Shaping a nanobody against the heme-degrading monooxygenase HmoA

How does a binder grip a surface where oily side chains lie among charged ones? Covering the first is usually rewarding, while covering the second strips away water that must be replaced by polar partners. This site on HmoA from Propionivibrio poses that problem across helix, loop and strand. All structures and outcomes here are model predictions, and experiments might show something different.

Target sequence: MFKVILKRTVPAGKEKELLALVTQLRIGASGQEGYISGETLHNSAKPEEYVVISIWDSEKSWLDWLASEARIAVQTQIDELLGTPTICESYVYPHMTHTV

Starting nanobody: QVQLVESGGGLVQPGGSLRLSCAASGIISNILAMGWYRQAPGKQRELVARSPYSGSKKYADSVKGRFTISRDNDKSTVYLQMNSLKPEDTAVYYCNIRTRRDGFASVDESWGQGTQVTVSS

Co-folded model of the target and the binder:
Amino acid sequence: MFKVILKRTVPAGKEKELLALVTQLRIGASGQEGYISGETLHNSAKPEEYVVISIWDSEKSWLDWLASEARIAVQTQIDELLGTPTICESYVYPHMTHTV
Amino acid sequence: QVQLVESGGGLVQPGGSLRLSCAASGIISNILAMGWYRQAPGKQRELVARSPYSGSKKYADSVKGRFTISRDNDKSTVYLQMNSLKPEDTAVYYCNIRTRRDGFASVDESWGQGTQVTVSS
Repeated sequence: MFKVILKRTVPAGKEKELLALVTQLRIGASGQEGYISGETLHNSAKPEEYVVISIWDSEKSWLDWLASEARIAVQTQIDELLGTPTICESYVYPHMTHTV
Repeated sequence: QVQLVESGGGLVQPGGSLRLSCAASGIISNILAMGWYRQAPGKQRELVARSPYSGSKKYADSVKGRFTISRDNDKSTVYLQMNSLKPEDTAVYYCNIRTRRDGFASVDESWGQGTQVTVSS
């Protein structure tokens, strides 16, 4: 299991356009081999701070989506809309050598 | 920084073959895809073939069955075998590499200088 956290700062007035683009990403990702789930949240105290939690069966499946033309095209539009890059952090479960 | 060096272009008769190669050098971590694009005079640059790290290869409809993309991952080199060439394939062919940017969802792109392919009788 491979978990990806995507963080975006969304300027006031751009929320509707951002969410439409994130929806396009979700639809594209849902058609990819190894996609598990996604959810979009914003910080309750700082609503301009958005996160997407994207869950994949493997790093390989995530990297295949990351490199896809469809994803790159939409992410380029997001970068232009927001004027700042999307932060991308990836996580796996810690390995326990005694509990494989 | 990634540097791309293309070779193998030239003048060829219709029905002929060429093999383009593109060697990537410099910091070559996090390769997502390598590919070939082309641009004829007065036209937009278009995808010819793309080899992602682990996905299916992609080809433009106009070249399917005639062109084959391949990679040598150990050398970060991509090849384009071009068979049954037609005058319509005349263009400048550009090598492209896409790399992930650590910590970001954006991808970095690098382009070669281009190599001319001319198909003329």

Numbering is sequential along each chain, with no antibody scheme. Each design is made from the best design so far and compared with it, and its swaps carry forward only where stated.

What happens if the binder changes serine 54 to phenylalanine in CDR2 and arginine 98 to isoleucine in CDR3? Ser54 hydrogen-bonds to target Asp64, while Arg98 forms a salt bridge with target Glu69 and rests against Ile72. The design ranks better, and both swaps stay. Phe54 lies against target Lys60 and Leu63, and Ile98 keeps the Ile72 contact. Added nonpolar packing probably outweighs the lost polar bonds, though neither swap can be credited alone.

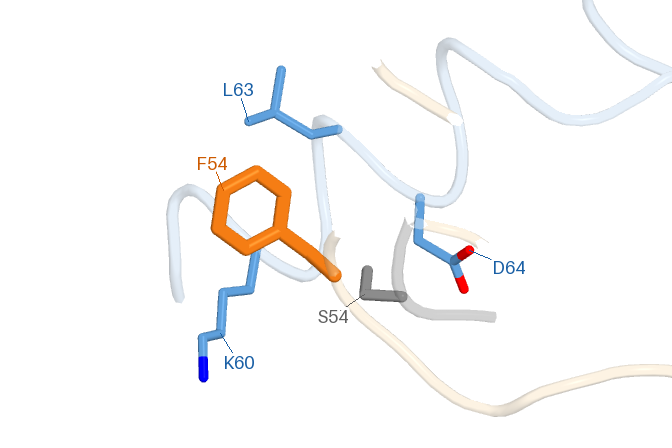
Serine 54 to phenylalanine, with the old side chain gray, the new one orange, and target Lys60, Leu63 and Asp64 blue. Only one of the repeated predictions is pictured each time, with dashes for its possible hydrogen bonds; the text follows the consensus of the predictions, so the two can differ.

What about alanine 105 to valine in CDR3? Ala105 nestles against target Gln75 and Thr86, and its backbone bonds to Arg71 and Thr86. Predicted affinity decreases. Val105 keeps those bonds and also reaches target Trp62, Leu66 and Cys88, but binder Leu32 loses target Leu63. The branched side chain may nudge the binder out of its best fit.

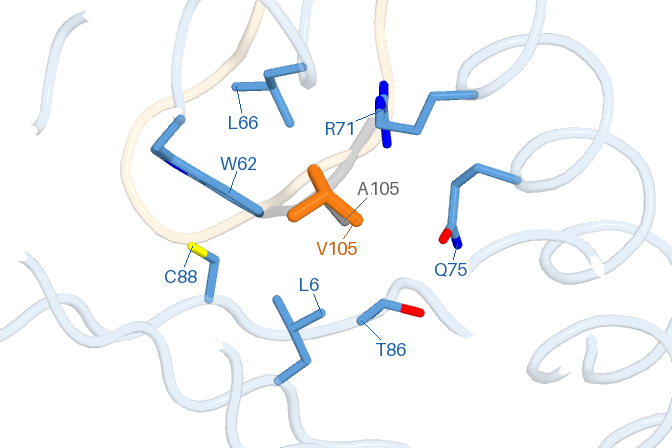
Alanine 105 to valine among target Trp62, Leu66, Gln75 and Cys88.

How does CDR3 respond to isoleucine 98 to glutamate plus phenylalanine 104 to tryptophan? Ile98 touches target Ile72, and Phe104 covers target Pro85 and Ile87. The pair ranks far worse. No reliable pose emerges, so a charge beside Ile72 and an oversized ring are only suspects.

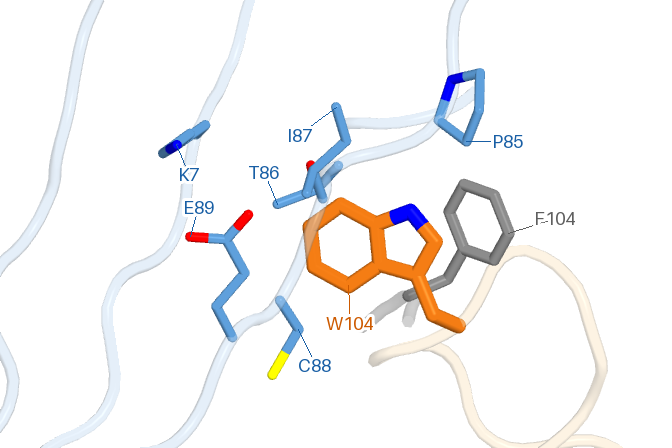
Phenylalanine 104 to tryptophan, laid onto the earlier pose near target Pro85 and Ile87.

What follows from leucine 32 to valine in CDR1 and glutamate 109 to glycine in CDR3? Leu32 sits on target Leu63, Leu66 and Ala67, whereas Glu109 only grazes target Ile72. The change is computed to be strongly unfavorable, and the binder cannot be placed with confidence. Valine may be too short to reach the helix, or glycine may loosen the loop.

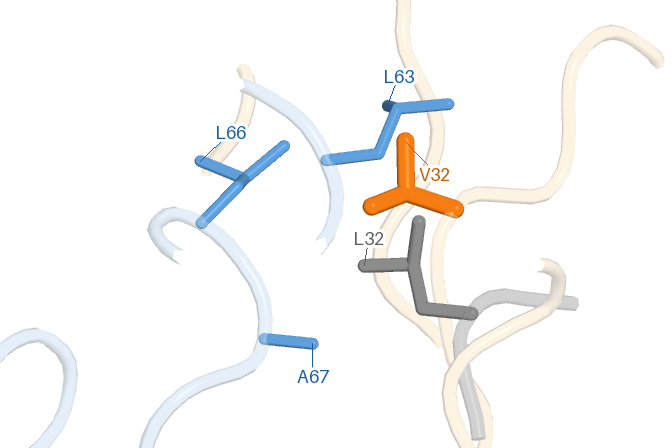
Leucine 32 to valine beside target Leu63, Leu66 and Ala67.

And valine 107 to serine, where CDR3 leans on target Ile72? This design ranks worse. Ser107 merely brushes target Arg71 and Ile72, which suggests that a small polar group cannot replace valine's hydrophobic contact.

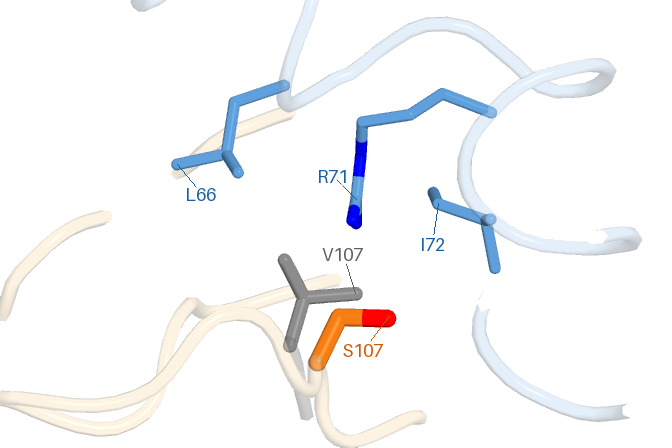
Valine 107 to serine near target Arg71 and Ile72.

What comes of combining arginine 50 to histidine, phenylalanine 54 to tyrosine and valine 107 to methionine? In CDR2, Arg50 bonds to the backbone of target Ala67 and Phe54 covers target Lys60 and Leu63, while Val107 meets target Ile72. Predicted affinity decreases. The binder takes a different pose, with His50 at target Asp64 and Ala67, Tyr54 skimming target Glu59, and Met107 against target Trp62, Cys88 and Ser90. With so much rearranged, no single cause stands out.

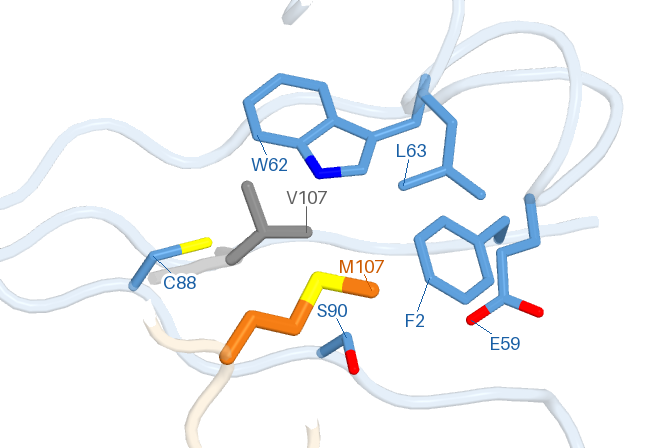
Valine 107 to methionine near target Trp62, Cys88 and Ser90, with the old binder laid onto the new pose.

How does serine 106 to asparagine fare, given that this CDR3 serine hydrogen-bonds to target Asp79? It is computed to be unfavorable. Asn106 keeps that bond and adds contacts with target Pro85 and Thr86, but binder Ala105 loses its packing against target Gln75. The gains may come at the neighbor's expense.

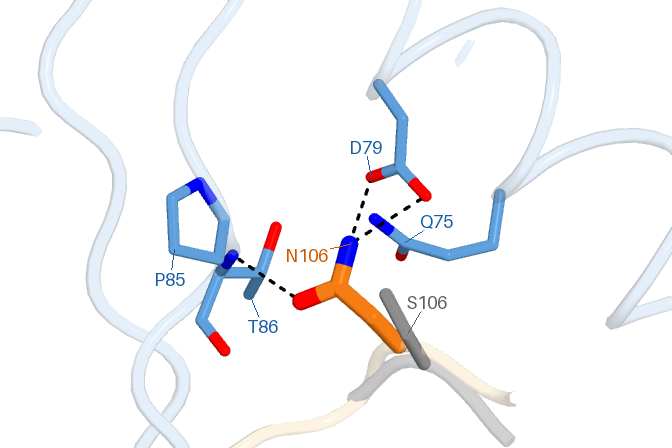
Serine 106 to asparagine among target Gln75, Asp79, Pro85 and Thr86.

What if CDR3 takes arginine 100 to glutamate and serine 106 to proline? Arg100 lightly touches target Glu59, Leu63 and Leu66, and Ser106 bonds to target Asp79. Predicted affinity decreases sharply, leaving no trustworthy pose. Proline removes the hydroxyl and constrains the backbone, and glutamate may repel Glu59, so either could be responsible.

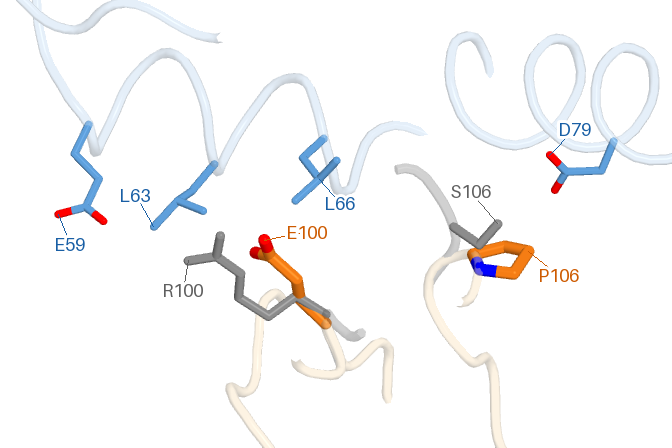
Arginine 100 to glutamate and serine 106 to proline, laid onto the earlier pose near target Glu59, Leu63, Leu66 and Asp79.

What does leucine 32 to tyrosine do at the contact with target Leu63, Leu66 and Ala67? The design ranks worse. Tyr32 trades Leu63 for target Ile72 as the pose shifts, and binder Tyr37 and Arg50 lose their hydrogen bonds to target Glu69 and Ala67. The larger ring seems to displace the binder.

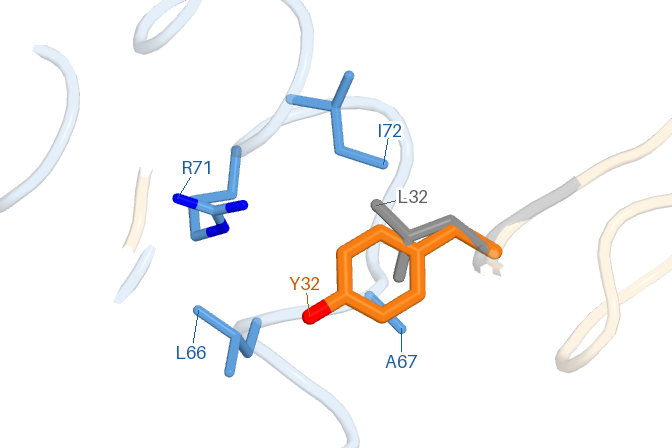
Leucine 32 to tyrosine near target Leu66, Ala67 and Ile72, with the old binder laid onto the new pose.

How about leucine 32 to glutamate with alanine 105 to serine? Leu32 occupies that same nonpolar patch, and Ala105 adjoins target Gln75 and Thr86. The result ranks far worse, with no dependable structure to inspect. Burying polar groups, especially a charge among leucines, is a plausible cost.

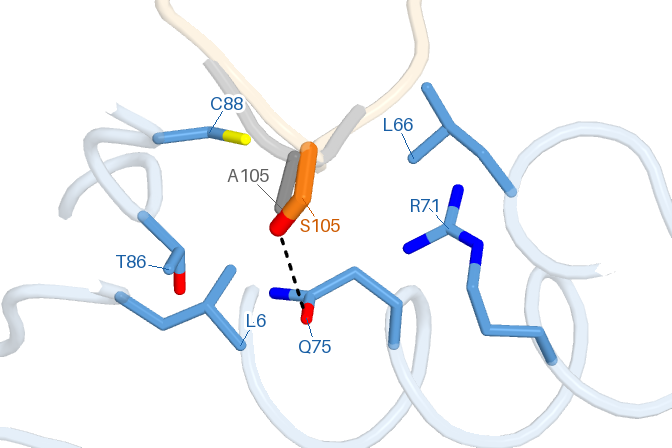
Alanine 105 to serine among target Arg71, Gln75 and Thr86.

What is the effect of proline 52 to threonine, at a CDR2 position that scarcely reaches target Asp64? Predicted affinity increases, and the swap is kept. Thr52 presses against Asp64 and hydrogen-bonds to it, while binder Ser56 gains bonds to target Lys60 and Asp64. A hydroxyl suits the carboxylate, and removing proline may also let the loop settle.

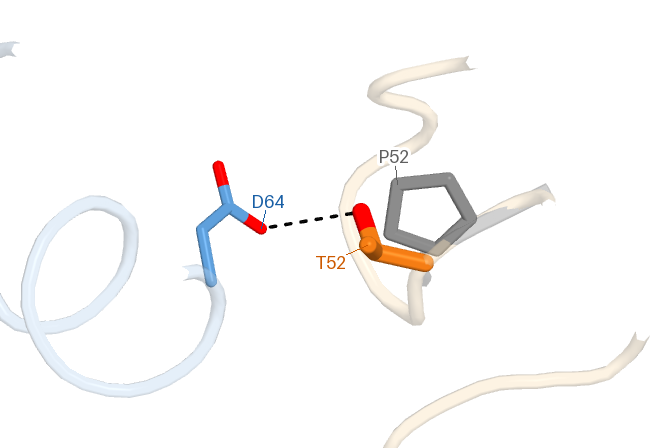
Proline 52 to threonine beside target Asp64.

Where does glycine 103 to asparagine lead, when this CDR3 glycine pairs its backbone with that of target Cys88? The design ranks about the same and is set aside. Asn103 makes the same bond, probably because backbone pairing asks little of this side chain.

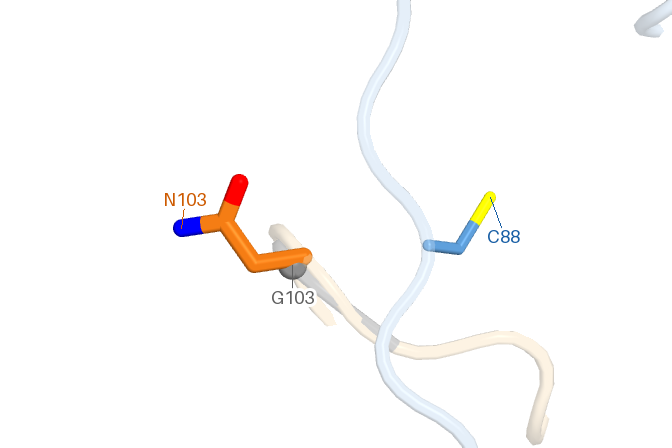
Glycine 103 to asparagine beside target Cys88.

What about valine 107 to glycine, again opposite target Ile72? This swap is computed to be strongly unfavorable. Like serine, glycine hardly contacts target Arg71 and Ile72. The larger penalty may reflect losing the whole side chain and making the loop more flexible.

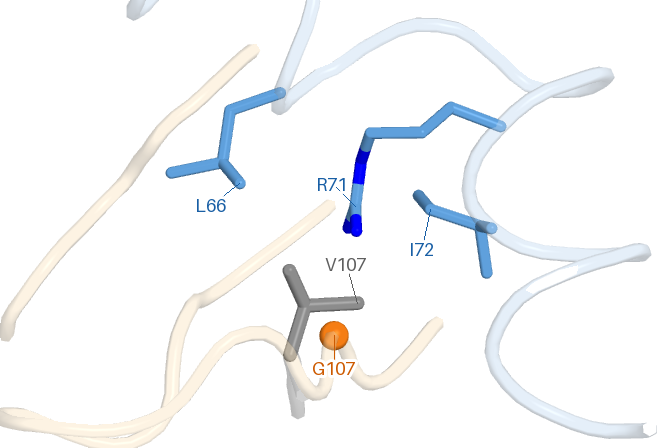
Valine 107 to glycine near target Leu66, Arg71 and Ile72.

How do threonine 52 to phenylalanine and isoleucine 98 to glutamate act together? Thr52 bonds to target Asp64, and Ile98 rests on target Ile72. The design ranks far worse, and its pose is uncertain. Both designs containing Glu98 fare badly, hinting that an acid is unwelcome near target Ile72 and Glu69, but neither isolates it.

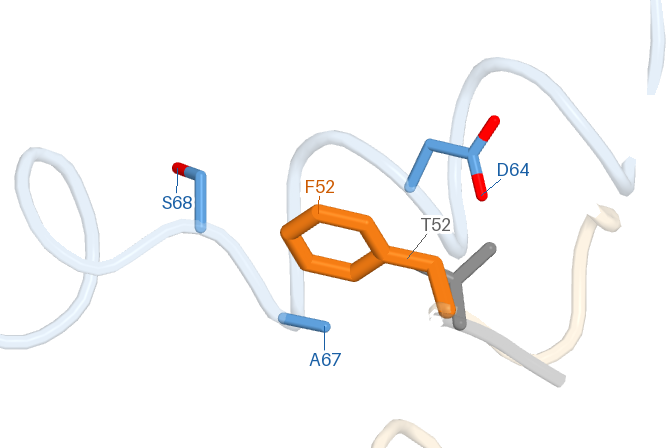
Threonine 52 to phenylalanine, laid onto the earlier pose near target Asp64, Ala67 and Ser68.

What results from leucine 32 to lysine, phenylalanine 54 to isoleucine and serine 56 to alanine? Leu32 and Phe54 both touch target Leu63, and Ser56 bonds to target Lys60 and Asp64. Predicted affinity decreases. Ile54 still lies along the helix, but Lys32 finds no lasting partner, Ala56 only touches Lys60, and binder Thr52 lets go of Asp64. Lost packing and lost hydrogen bonds may both contribute.

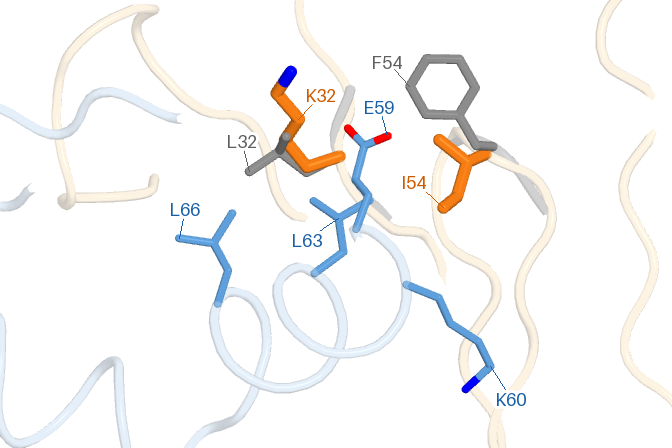
Phenylalanine 54 to isoleucine and leucine 32 to lysine near target Glu59, Lys60, Leu63 and Leu66, with the old binder laid onto the new pose.

What if ring and hydroxyl trade places, through threonine 52 to tyrosine and phenylalanine 54 to serine? Thr52 holds target Asp64, and Phe54 covers target Lys60 and Leu63. Predicted affinity is essentially unchanged, and the swaps are not kept. Ser54 now bonds to Asp64, Tyr52 lies over target Asp64 and Ala67, and binder Tyr53 picks up Leu63. The loop appears able to redistribute these jobs.

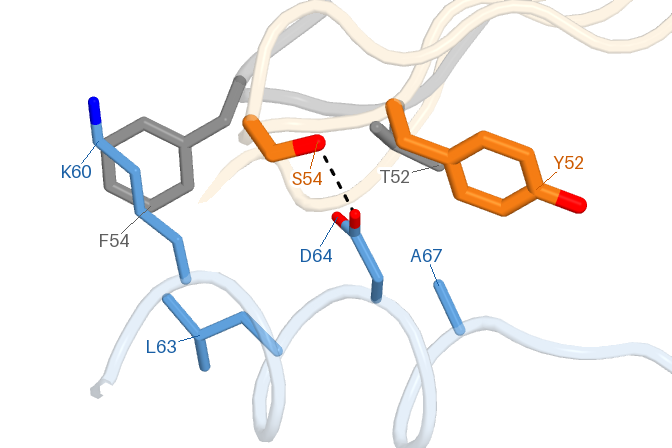
Phenylalanine 54 to serine and threonine 52 to tyrosine near target Lys60, Leu63, Asp64 and Ala67.

How does another exchange fare, leucine 32 to phenylalanine with phenylalanine 104 to leucine? Leu32 touches target Leu63, Leu66 and Ala67, and Phe104 touches target Pro85 and Ile87. It ranks worse. Leu104 keeps both partners, but Phe32 misses Leu63 and binder Ile98 loses target Ile72. Shape seems to matter even among hydrophobic residues.

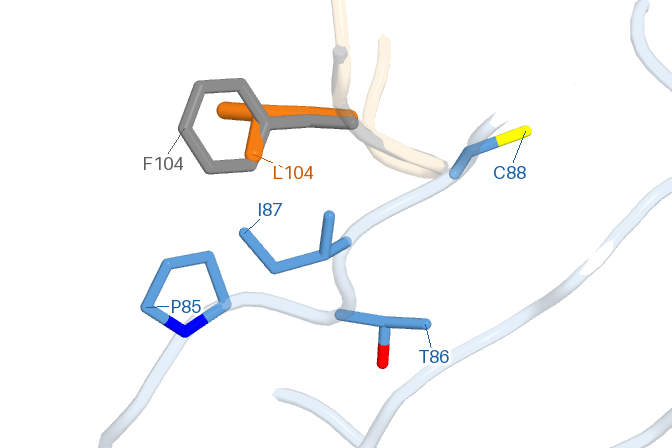
Phenylalanine 104 to leucine beside target Pro85 and Ile87.

What happens with arginine 50 to lysine, phenylalanine 54 to threonine and glutamate 109 to glutamine? Arg50 bonds to the backbone of target Ala67, Phe54 covers target Lys60 and Leu63, and Glu109 has no consistent partner. The combination is computed to be favorable, and all three stay. Lys50 keeps the Ala67 bond and joins binder Lys58 in forming salt bridges with target Glu69. Thr54 retains the ring's partners while bonding to target Asp64, and Gln109 just grazes target Ile72. Better pairing with the target's acids is a likely reason, though the credit cannot be divided.

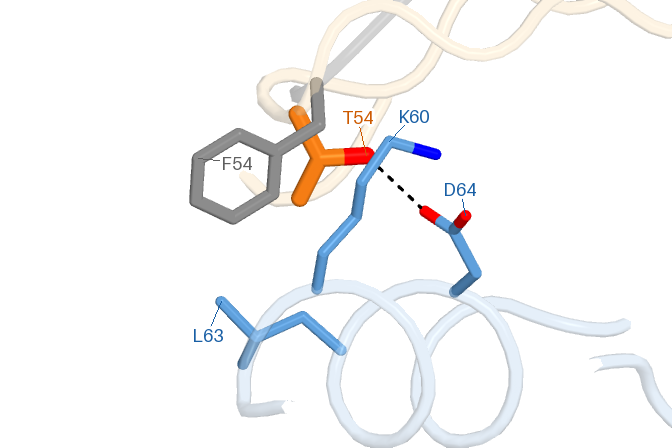
Phenylalanine 54 to threonine near target Lys60, Leu63 and Asp64.

What comes of leucine 32 to phenylalanine, serine 56 to threonine and alanine 105 to threonine? Leu32 sits on the target's leucine patch, Ser56 bonds to target Lys60 and Asp64, and Ala105 adjoins target Gln75 and Thr86. Predicted affinity decreases. Most contacts survive and Thr105 adds a hydrogen bond to Gln75, but binder Ile98 again loses target Ile72. Crowding is possible, although the contacts do not settle the cause.

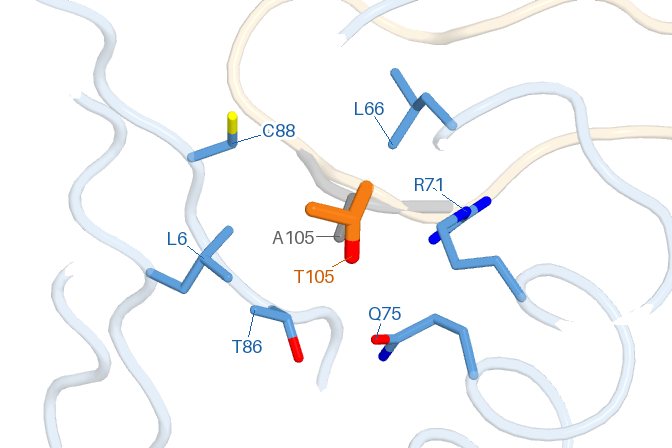
Alanine 105 to threonine among target Leu66, Gln75, Thr86 and Cys88.

The best design overall carries arginine 50 to lysine, proline 52 to threonine, serine 54 to threonine, arginine 98 to isoleucine and glutamate 109 to glutamine. It ranks far better than the start, and its interface is predicted with confidence.

Its sequence: QVQLVESGGGLVQPGGSLRLSCAASGIISNILAMGWYRQAPGKQRELVAKSTYTGSKKYADSVKGRFTISRDNDKSTVYLQMNSLKPEDTAVYYCNIITRRDGFASVDQSWGQGTQVTVSS

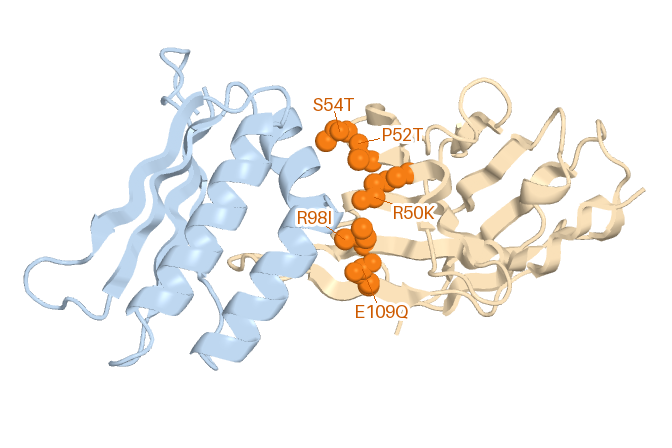
The whole final complex, with the target pale blue, the binder pale orange and side chains that differ from the start as orange spheres.

So what does this target want? Along its helical face, the predictions favor polar partners for the charged residues: hydroxyls at binder positions 52, 54 and 56 around target Asp64, and binder Lys50, Lys58 and framework Tyr37 around target Glu69. For the nonpolar patches they favor medium-sized aliphatic side chains, with binder Leu32 on target Leu63, Leu66 and Ala67, and binder Ile98 and Val107 on target Ile72. Elsewhere in CDR3, they favor keeping the backbone bonds from positions 103 and 105 to target Cys88 and Thr86, with a small alanine at 105, Phe104 over target Pro85 and Ile87, and Ser106 facing target Asp79.

The predictions disfavor enlarging binder positions 32, 105 or 106 and shrinking 107. On the weaker evidence of combined swaps, they also disfavor a charge at 32, an acid at 98 and proline at 106. Extra contacts at one position are worth little in these models when another part of the binder loses its fit.